Researcher: The site on this target is chemically mixed. Greasy side chains lie on its helices among lysines and arginines, with acidic residues in the loops nearby. A binder has to cover the grease without burying a charge, and answer each charge with its opposite. The target is an MPN domain-containing protein from a bacterium, and the starting design is a 77-residue minibinder that meets it with two helices.

Target sequence: MNTTIYEKLEKYNKAIENKKIILSSSENVFNYIKTQFQGLNKEIVFFIGMDTKNQVRYKKLIFQGGLNYSIVETRQIIKECLINDLSGFFLIHNHPSGVVTPSEEDINITQRLKKASDLMNIRFLDHLILNYEENVYYSLFDNDKF

Starting design: SIKARIKRIKKIIKLLTENKKELRDILLEDFKEDYGADEEIIEEAEDEVDEFVNNELPEIIEKKKATLEELEKELKS

Structure prediction before any mutation:
């Protein structure tokens, strides 16, 4: 029986509580999270929540379906940060096509989320688009998209 | 540190209280531009954002105030 992605995420969040994991670069984030995207043929979105020392405190699959994830994800991300006392976060997703360059909508959503997070004094640290099979990623922060 | 947590919680409560309208506007900004001609979609988005801003956020603020009270007691003990 295959373990569902939700069961894997729950186990992973529990392990984070017992282990110090520090993420300080886009490459660190990519290597930390990439195996969660192995073998997927649909778009998924991961959220990684951080404390003030860039220690990972929380990780959650924010599952995306449909066209209008911008409002739901922004509210969800702000809520997750507030409920879990997170000072910053990373956002990571894939494209089913395997292309890692952001769409115009990806950029617009990222910039809107940056506005909301800045307003609440929550650090939006990076947004990665990755392709596990090709072992590549695109960092929107490193490419000056926000 | 307890002092650092207290300071951060106080700031978050202040920002949520003072920026409710601006946060609402940000949450709806591109949604209205992308779907503005569809009144049913816009009304549903506004209802969901208003539920978040007017009900969910105040509940979170109250929990933060309770946490702040406990931390201030602990600091004084």
């Amino acid at each position: 029986m295959n373990t569902t992605i939700y069961e894997k995420l729950e186990k992973y969040n529990k392990a984070i509580e017992n282990k110090k994991i520090i993420l300080s670069s886009s490459e660190n984030v990519f290597n930390y999270i990439k195996t969660q995207f192995q073998g997927l043929n649909k778009e998924i979105v991961f959220f990684i929540g951080m404390d003030t020392k860039n220690q990972v405190r929380y990780k959650k699959l924010i599952f995306q379906g449909g066209l209008n994830y911008s409002i739901v994800e922004t509210r969800q991300i702000i809520k997750e940060c507030l409920i879990n006392d997170l000072s910053g976060f990373f956002l990571i997703h894939n494209h089913p096509s395997g292309v890692v360059t952001p769409s115009e909508e990806d950029i617009n959503i990222t910039q809107r989320l940056k506005k909301a997070s800045d307003l609440m004094n929550i650090r939006f640290l990076d947004h990665l688009i990755l392709n596990y099979e090709e072992n590549v990623y695109y960092s929107l922060f490193d490419n000056d998209k926000f | 540190s307890i002092k650092a947590r207290i300071k951060r919680i106080k700031k978050i409560i202040k920002l949520l209280t003072e920026n409710k309208k601006e946060l609402r506007d940000i949450l709806l900004e591109d949604f209205k531009e992308d779907y503005g001609a569809d009144e049913e979609i816009i009304e549903e988005a506004e209802d969901e954002v208003d539920e978040f801003v007017n009900n969910e956020l105040p509940e979170i603020i109250e929990k933060k105030k309770a946490t702040l009270e406990e931390l201030e007691k602990e600091l004084k003990s």

How are the effects judged?

Modeller: Nothing here is measured in a lab: the structures are computed, and each effect is called from a structure prediction model's interface score. Whether any of these designs really binds is unknown. Each replacement is made on the working design, meaning the best so far.

Researcher: Begin in the middle of the binder's helix 1, with L15A. What does trimming that leucine do?

Modeller: It is predicted to boost binding, so A15 joins the working design. L15 touches the target's M120 and N121; A15 keeps only M120. Nearby, binder N19 gains a side-chain hydrogen bond to the backbone of target L119, and I12 reaches L82. The smaller side chain perhaps lets the helix settle better.

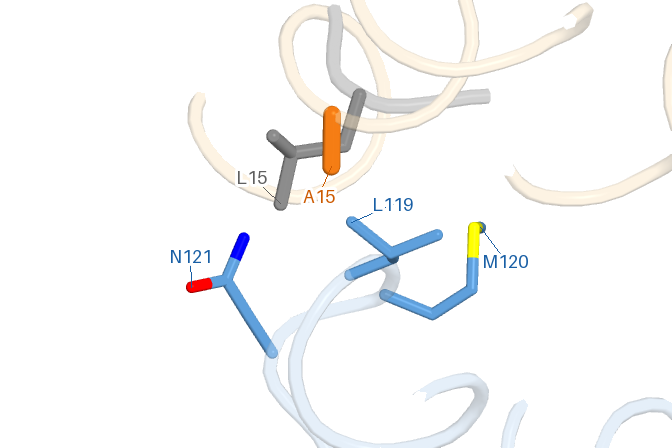
L15A, with the old side chain in gray, the new one in orange and target residues L119, M120 and N121 in blue. These views use one predicted model apiece and draw its polar contacts as dashes; the text counts only contacts that most of the models share.

Researcher: Two turns further along helix 1 is L23. What if it becomes a positive charge, L23R?

Modeller: That scores far below the working design, which stays as it is. L23 rests against A116 and M120 on the target. With R23 the predicted pose is too uncertain to read contacts from. A likely reason is that a charged side chain suits this greasy spot poorly.

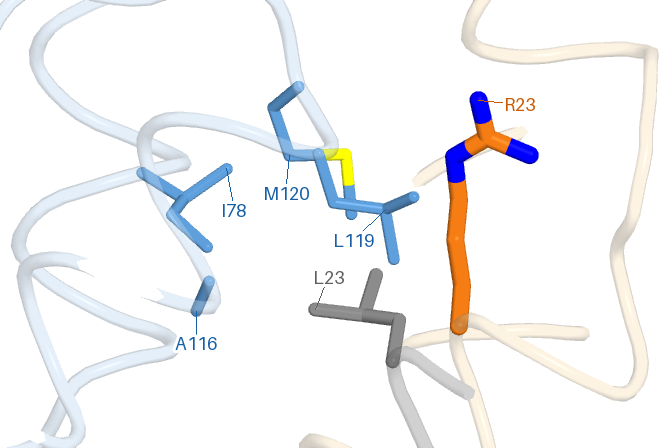
L23R beside target residues I78, A116, L119 and M120.

Researcher: Back to position 15, with a side chain between the two sizes already seen: A15V?

Modeller: A15V scores below the working design and is dropped. V15 still touches M120, but N19 loses its hydrogen bond to L119. Since leucine and valine both score below alanine here, the position probably favors a small side chain.

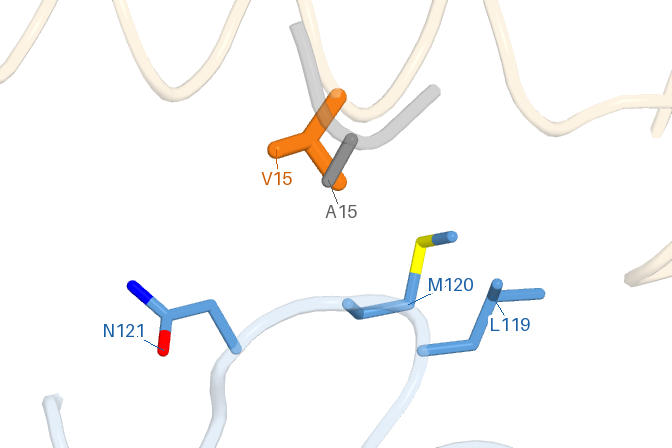
A15V beside target residues L119, M120 and N121.

Researcher: Now helix 2. I60W puts a large aromatic ring near the target's K79, L82 and I83. How does it fare?

Modeller: It is predicted to diminish binding, and I60 stays. The isoleucine touches all three of those residues, while W60 only grazes K79. A15 also loses M120, and a new salt bridge from binder R5 to D85 doesn't make up for it. The indole is probably too bulky for this spot.

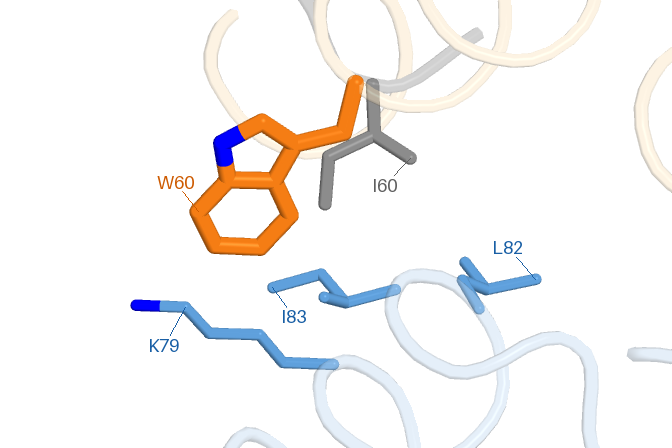
I60W beside target residues K79, L82 and I83.

Researcher: And a gentler swap there, paired with a second one on the same helix: F52W with I60L?

Modeller: The pair scores below the working design, so neither is kept. The direct contacts don't explain it: W52 still meets R75 and I78, and L60 still meets K79, L82 and I83. Elsewhere N19 loses its bond to L119, but the round can't say which replacement is at fault.

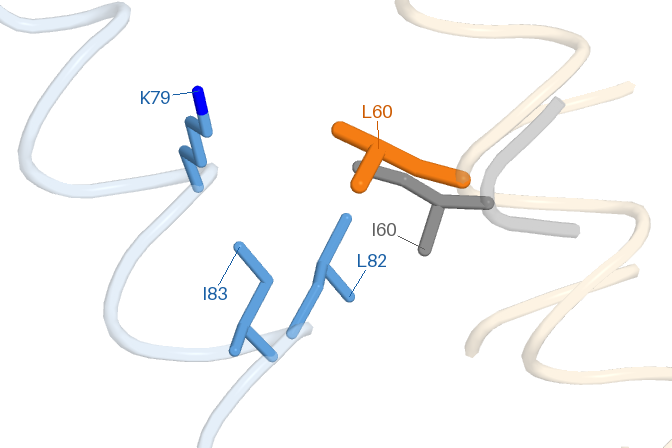
I60L beside target residues K79, L82 and I83.

Researcher: Next, two replacements on helix 1: L16M, and D34K near its far end, which turns a negative charge positive.

Modeller: Together they are predicted to boost binding, and both enter the working design. L16 makes only slight contact with M120, whereas M16 reaches L82. D34 sits close to the target's E105, acid near acid; K34 instead hydrogen-bonds to the backbone of V72. D30 also gains hydrogen bonds to T74. Relief of the charge repulsion is a plausible cause, but the two replacements aren't separated.

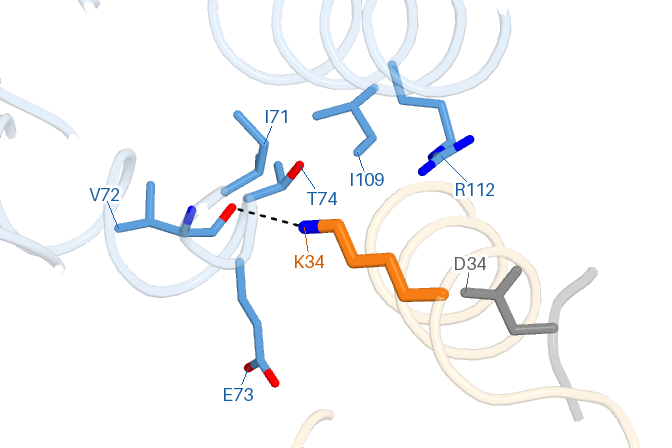
D34K, with the old binder laid onto the new pose, beside target residues I71, V72, E73, T74, I109 and R112.

Researcher: On helix 2, what about L57V with K64H?

Modeller: This pair scores below the working design, which is unchanged. L57 has only a light touch on L82, and V57 has no steady contact. K64 hydrogen-bonds to the backbone of L82 and forms a salt bridge with D85; H64 keeps the hydrogen bond but not the salt bridge. Weaker charge pairing may contribute, though the blame can't be divided.

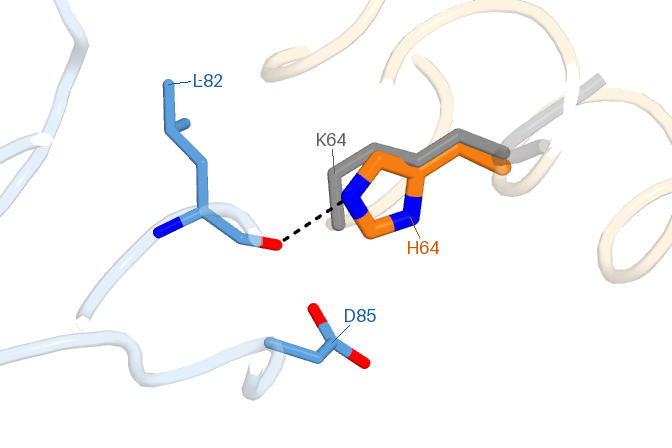
K64H beside target residues L82 and D85.

Researcher: Does position 34 need its new charge? Try K34W.

Modeller: K34W scores level with the working design, so K34 stays. The tryptophan gives up the hydrogen bond to V72 and only brushes E73. Meanwhile its neighbor E33 gains a salt bridge with R112, which may balance the loss.

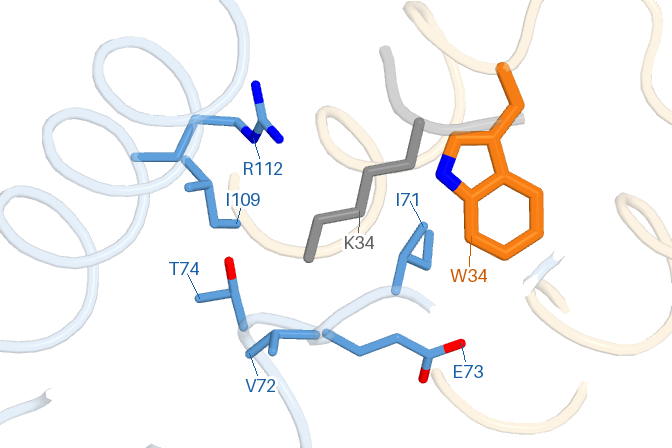
K34W beside target residues I71, V72, E73, T74, I109 and R112.

Researcher: Then a pair in the middle of helix 2, E56Y with L57E, which removes one acid and adds another next door.

Modeller: It scores far below the working design, and both are rejected. E56 forms a salt bridge with K79, while Y56 only skims that lysine. E57 has no steady contact, where L57 at least touches L82. Losing the charge pair with K79 is a reasonable suspect, but L57E could share the blame.

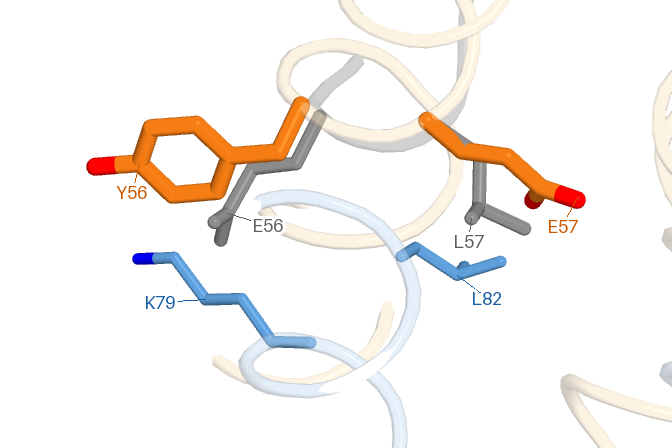
E56Y and L57E beside target residues K79 and L82.

Researcher: On helix 1, how about I12L with N19R?

Modeller: The score holds level, and the working design stands. I12 sits against N121; L12 spreads into light contact with L82, D85 and M120. R19 does what N19 does, touching L119 and hydrogen-bonding to its backbone. Both new side chains keep their neighbors' character, one greasy and one polar.

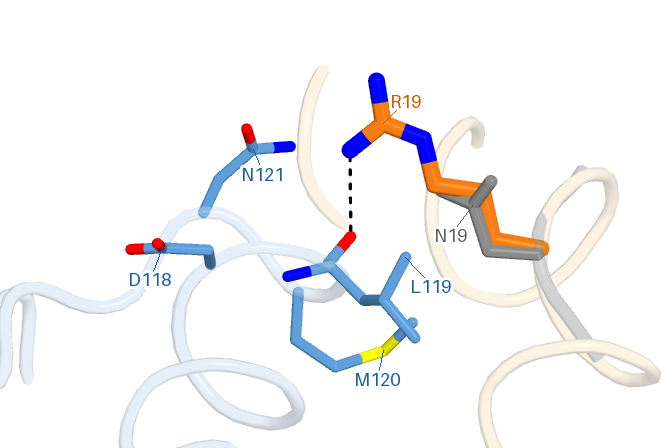
N19R beside target residues D118, L119, M120 and N121.

Researcher: And A45L with E48I, near the start of helix 2?

Modeller: No real change is predicted, so neither is carried forward. Position 45 has no steady contact before or after. E48 forms a salt bridge with R75 but also sits near E73, a like charge. I48 simply lies against R75, so attraction and repulsion may be given up together.

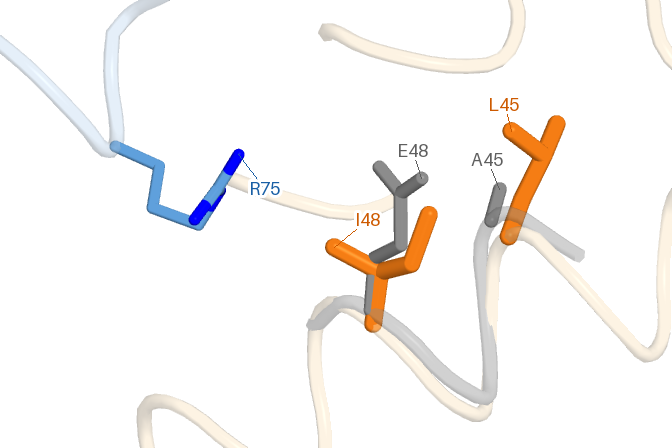
A45L and E48I beside target residue R75.

Researcher: Return to position 23 with an aromatic: L23Y, together with F52V on helix 2.

Modeller: This pair also comes out even, and the working design stays put. L23 touches M120, while Y23 spans I78, A116 and M120. V52 keeps R75 but drops K79, and E56 gains a salt bridge with R75. The wider reach of Y23 may offset the smaller side chain at 52.

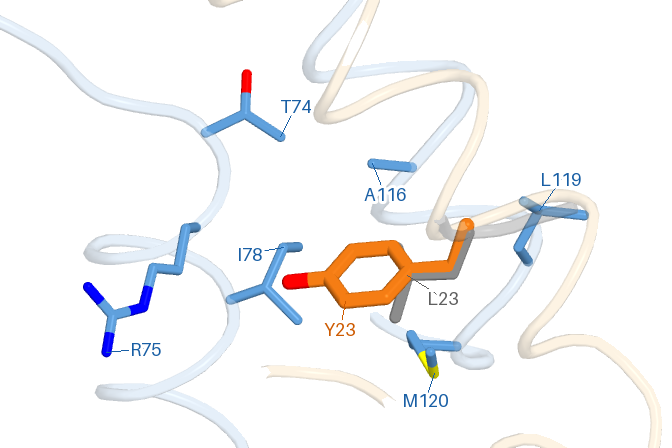
L23Y beside target residues T74, R75, I78, A116, L119 and M120.

Researcher: What if two polar side chains on helix 1 are cut back, N19A with D30G?

Modeller: That is predicted to diminish binding, and both are dropped. A19 still touches L119 but has no side chain to hydrogen-bond with. D30 bonds to T74 and forms a salt bridge with R112; G30 only grazes R112. Lost polar contacts are the likely cause, without showing which position matters more.

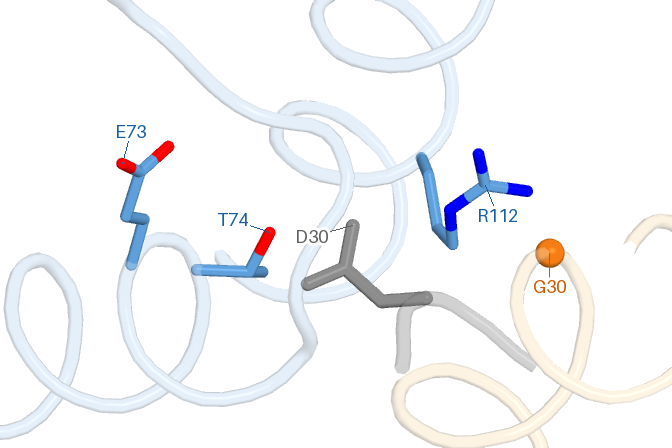
D30G beside target residues E73, T74 and R112.

Researcher: Keep position 30 in view but reverse its charge: D30R, with L23F.

Modeller: The pair scores far below the working design, which is kept. F23 reaches I78, A116 and M120, just as Y23 does. R30 loses T74 and finds a salt bridge with E105, but now lies against R112, a like charge. That repulsion is a likely problem, though L23F isn't cleared.

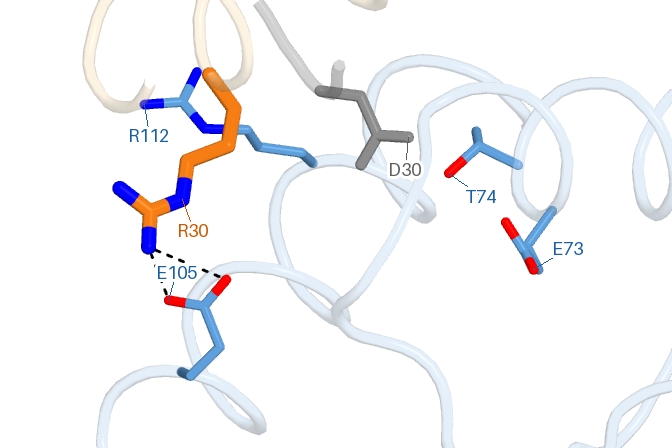
D30R beside target residues E73, T74, E105 and R112.

Researcher: Take N19R by itself, then.

Modeller: It matches the working design, so N19 remains. R19 again touches L119 and hydrogen-bonds to its backbone. Either polar side chain seems able to do this job.

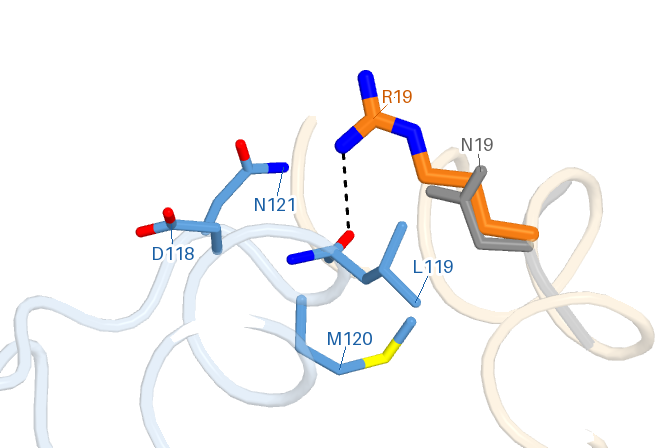
N19R alone, beside target residues D118, L119, M120 and N121.

Researcher: K64H again, this time with E48R?

Modeller: No clear shift in predicted binding, and no change to the working design. R48 swaps the roles of its neighbors, pairing with E73 and sitting near R75. H64 has only light contact with L82 and D85, but binder R8 picks up a salt bridge with D85, which may compensate.

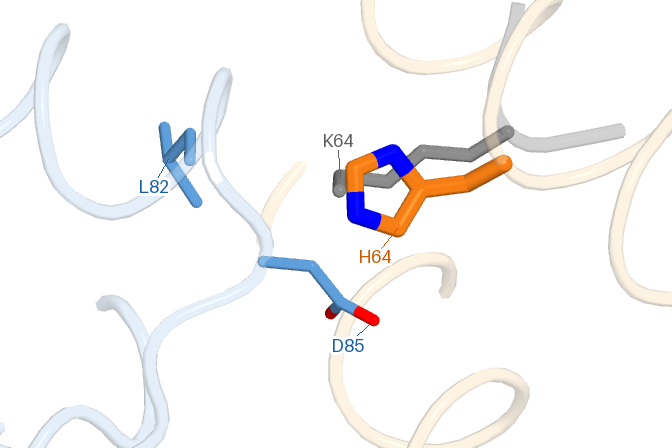
K64H beside target residues L82 and D85.

Researcher: Now make helix 1 greasier, with K11L and N19I.

Modeller: Predicted binding falls far below the working design, and both are refused. L11 stays on N121, and its backbone even hydrogen-bonds there. I19 keeps L119 but can't hydrogen-bond through its side chain, and D30 loses the backbone of T74. The missing polar group at 19 is a fair suspect, not a proven one.

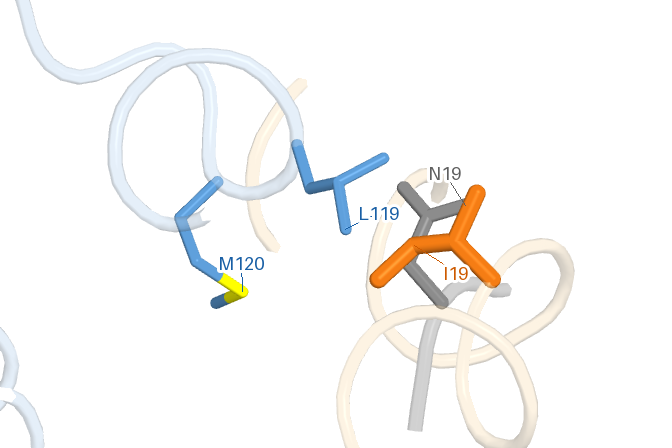
N19I beside target residues L119 and M120.

Researcher: A conservative one on helix 2: K63R?

Modeller: It scores about the same, so K63 stays. The lysine has no steady contact, and R63 just reaches I83. With the charge unchanged and so little contact, a small effect is unsurprising.

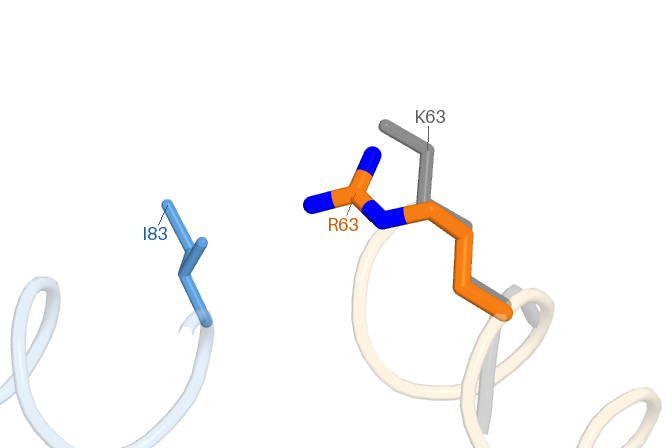
K63R beside target residue I83.

Researcher: And K11L with D30G, each seen before with a different partner?

Modeller: Together they hold level, and the working design is unchanged. L11 stays on N121. G30 loses T74 and the R112 salt bridge, but E29 pairs with K115 and K34 with E105. Those new charge pairs may cover the loss.

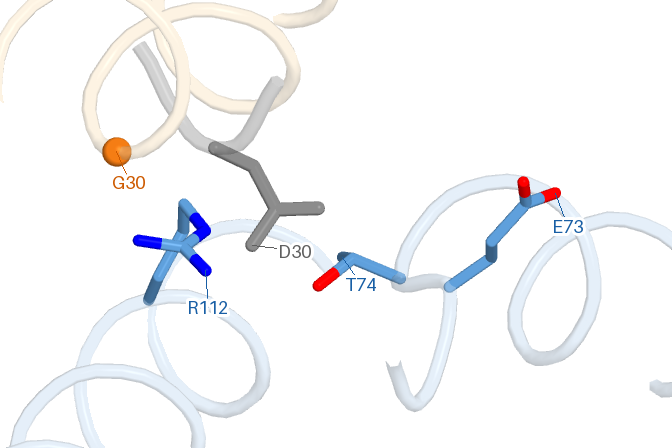
D30G beside target residues E73, T74 and R112.

Researcher: So which sequence stands as the overall best?

Modeller: The starting design with L15A, L16M and D34K, which scores far above the start.

Final design: SIKARIKRIKKIIKAMTENKKELRDILLEDFKEKYGADEEIIEEAEDEVDEFVNNELPEIIEKKKATLEELEKELKS

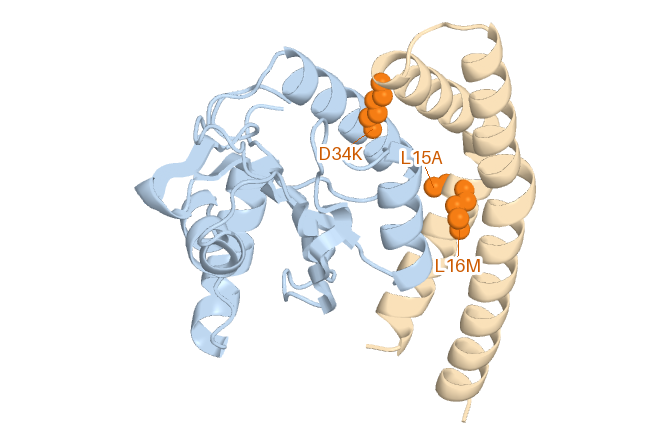
The whole final complex, with the target in pale blue, the binder in pale orange and the changed side chains as orange spheres.

Researcher: What, then, does this target want from a binder?

Modeller: On helix 1, the predictions favor a small residue at 15, facing M120. Position 23 should stay uncharged: leucine serves, and tyrosine holds level in a pair, but arginine fails badly. At 19 they favor a polar side chain that can reach the backbone of L119. Arginine equals asparagine there, while the pairs with alanine or isoleucine score lower. Still, that hydrogen bond disappears in some level rounds, so it isn't decisive alone.

Researcher: And the charges?

Modeller: Near E105, the gain with D34K argues against an acid at 34, although L16M came with it; lysine and tryptophan score alike. Position 30 tolerates glycine in one pair, but arginine beside R112 looks risky. On helix 2, E56 facing K79 is worth keeping, as is I60 against L82 and I83, where tryptophan does worse and leucine does too in a pair. L57 also deserves caution, since both pairs that change it lose. Position 48, between E73 and R75, accepts acid, base or grease in the pairs tried, and K64H gives mixed results. Overall, the predictions favor modest greasy side chains over the target's grease, opposite charges beside its charges, and no added bulk where the fit is already close.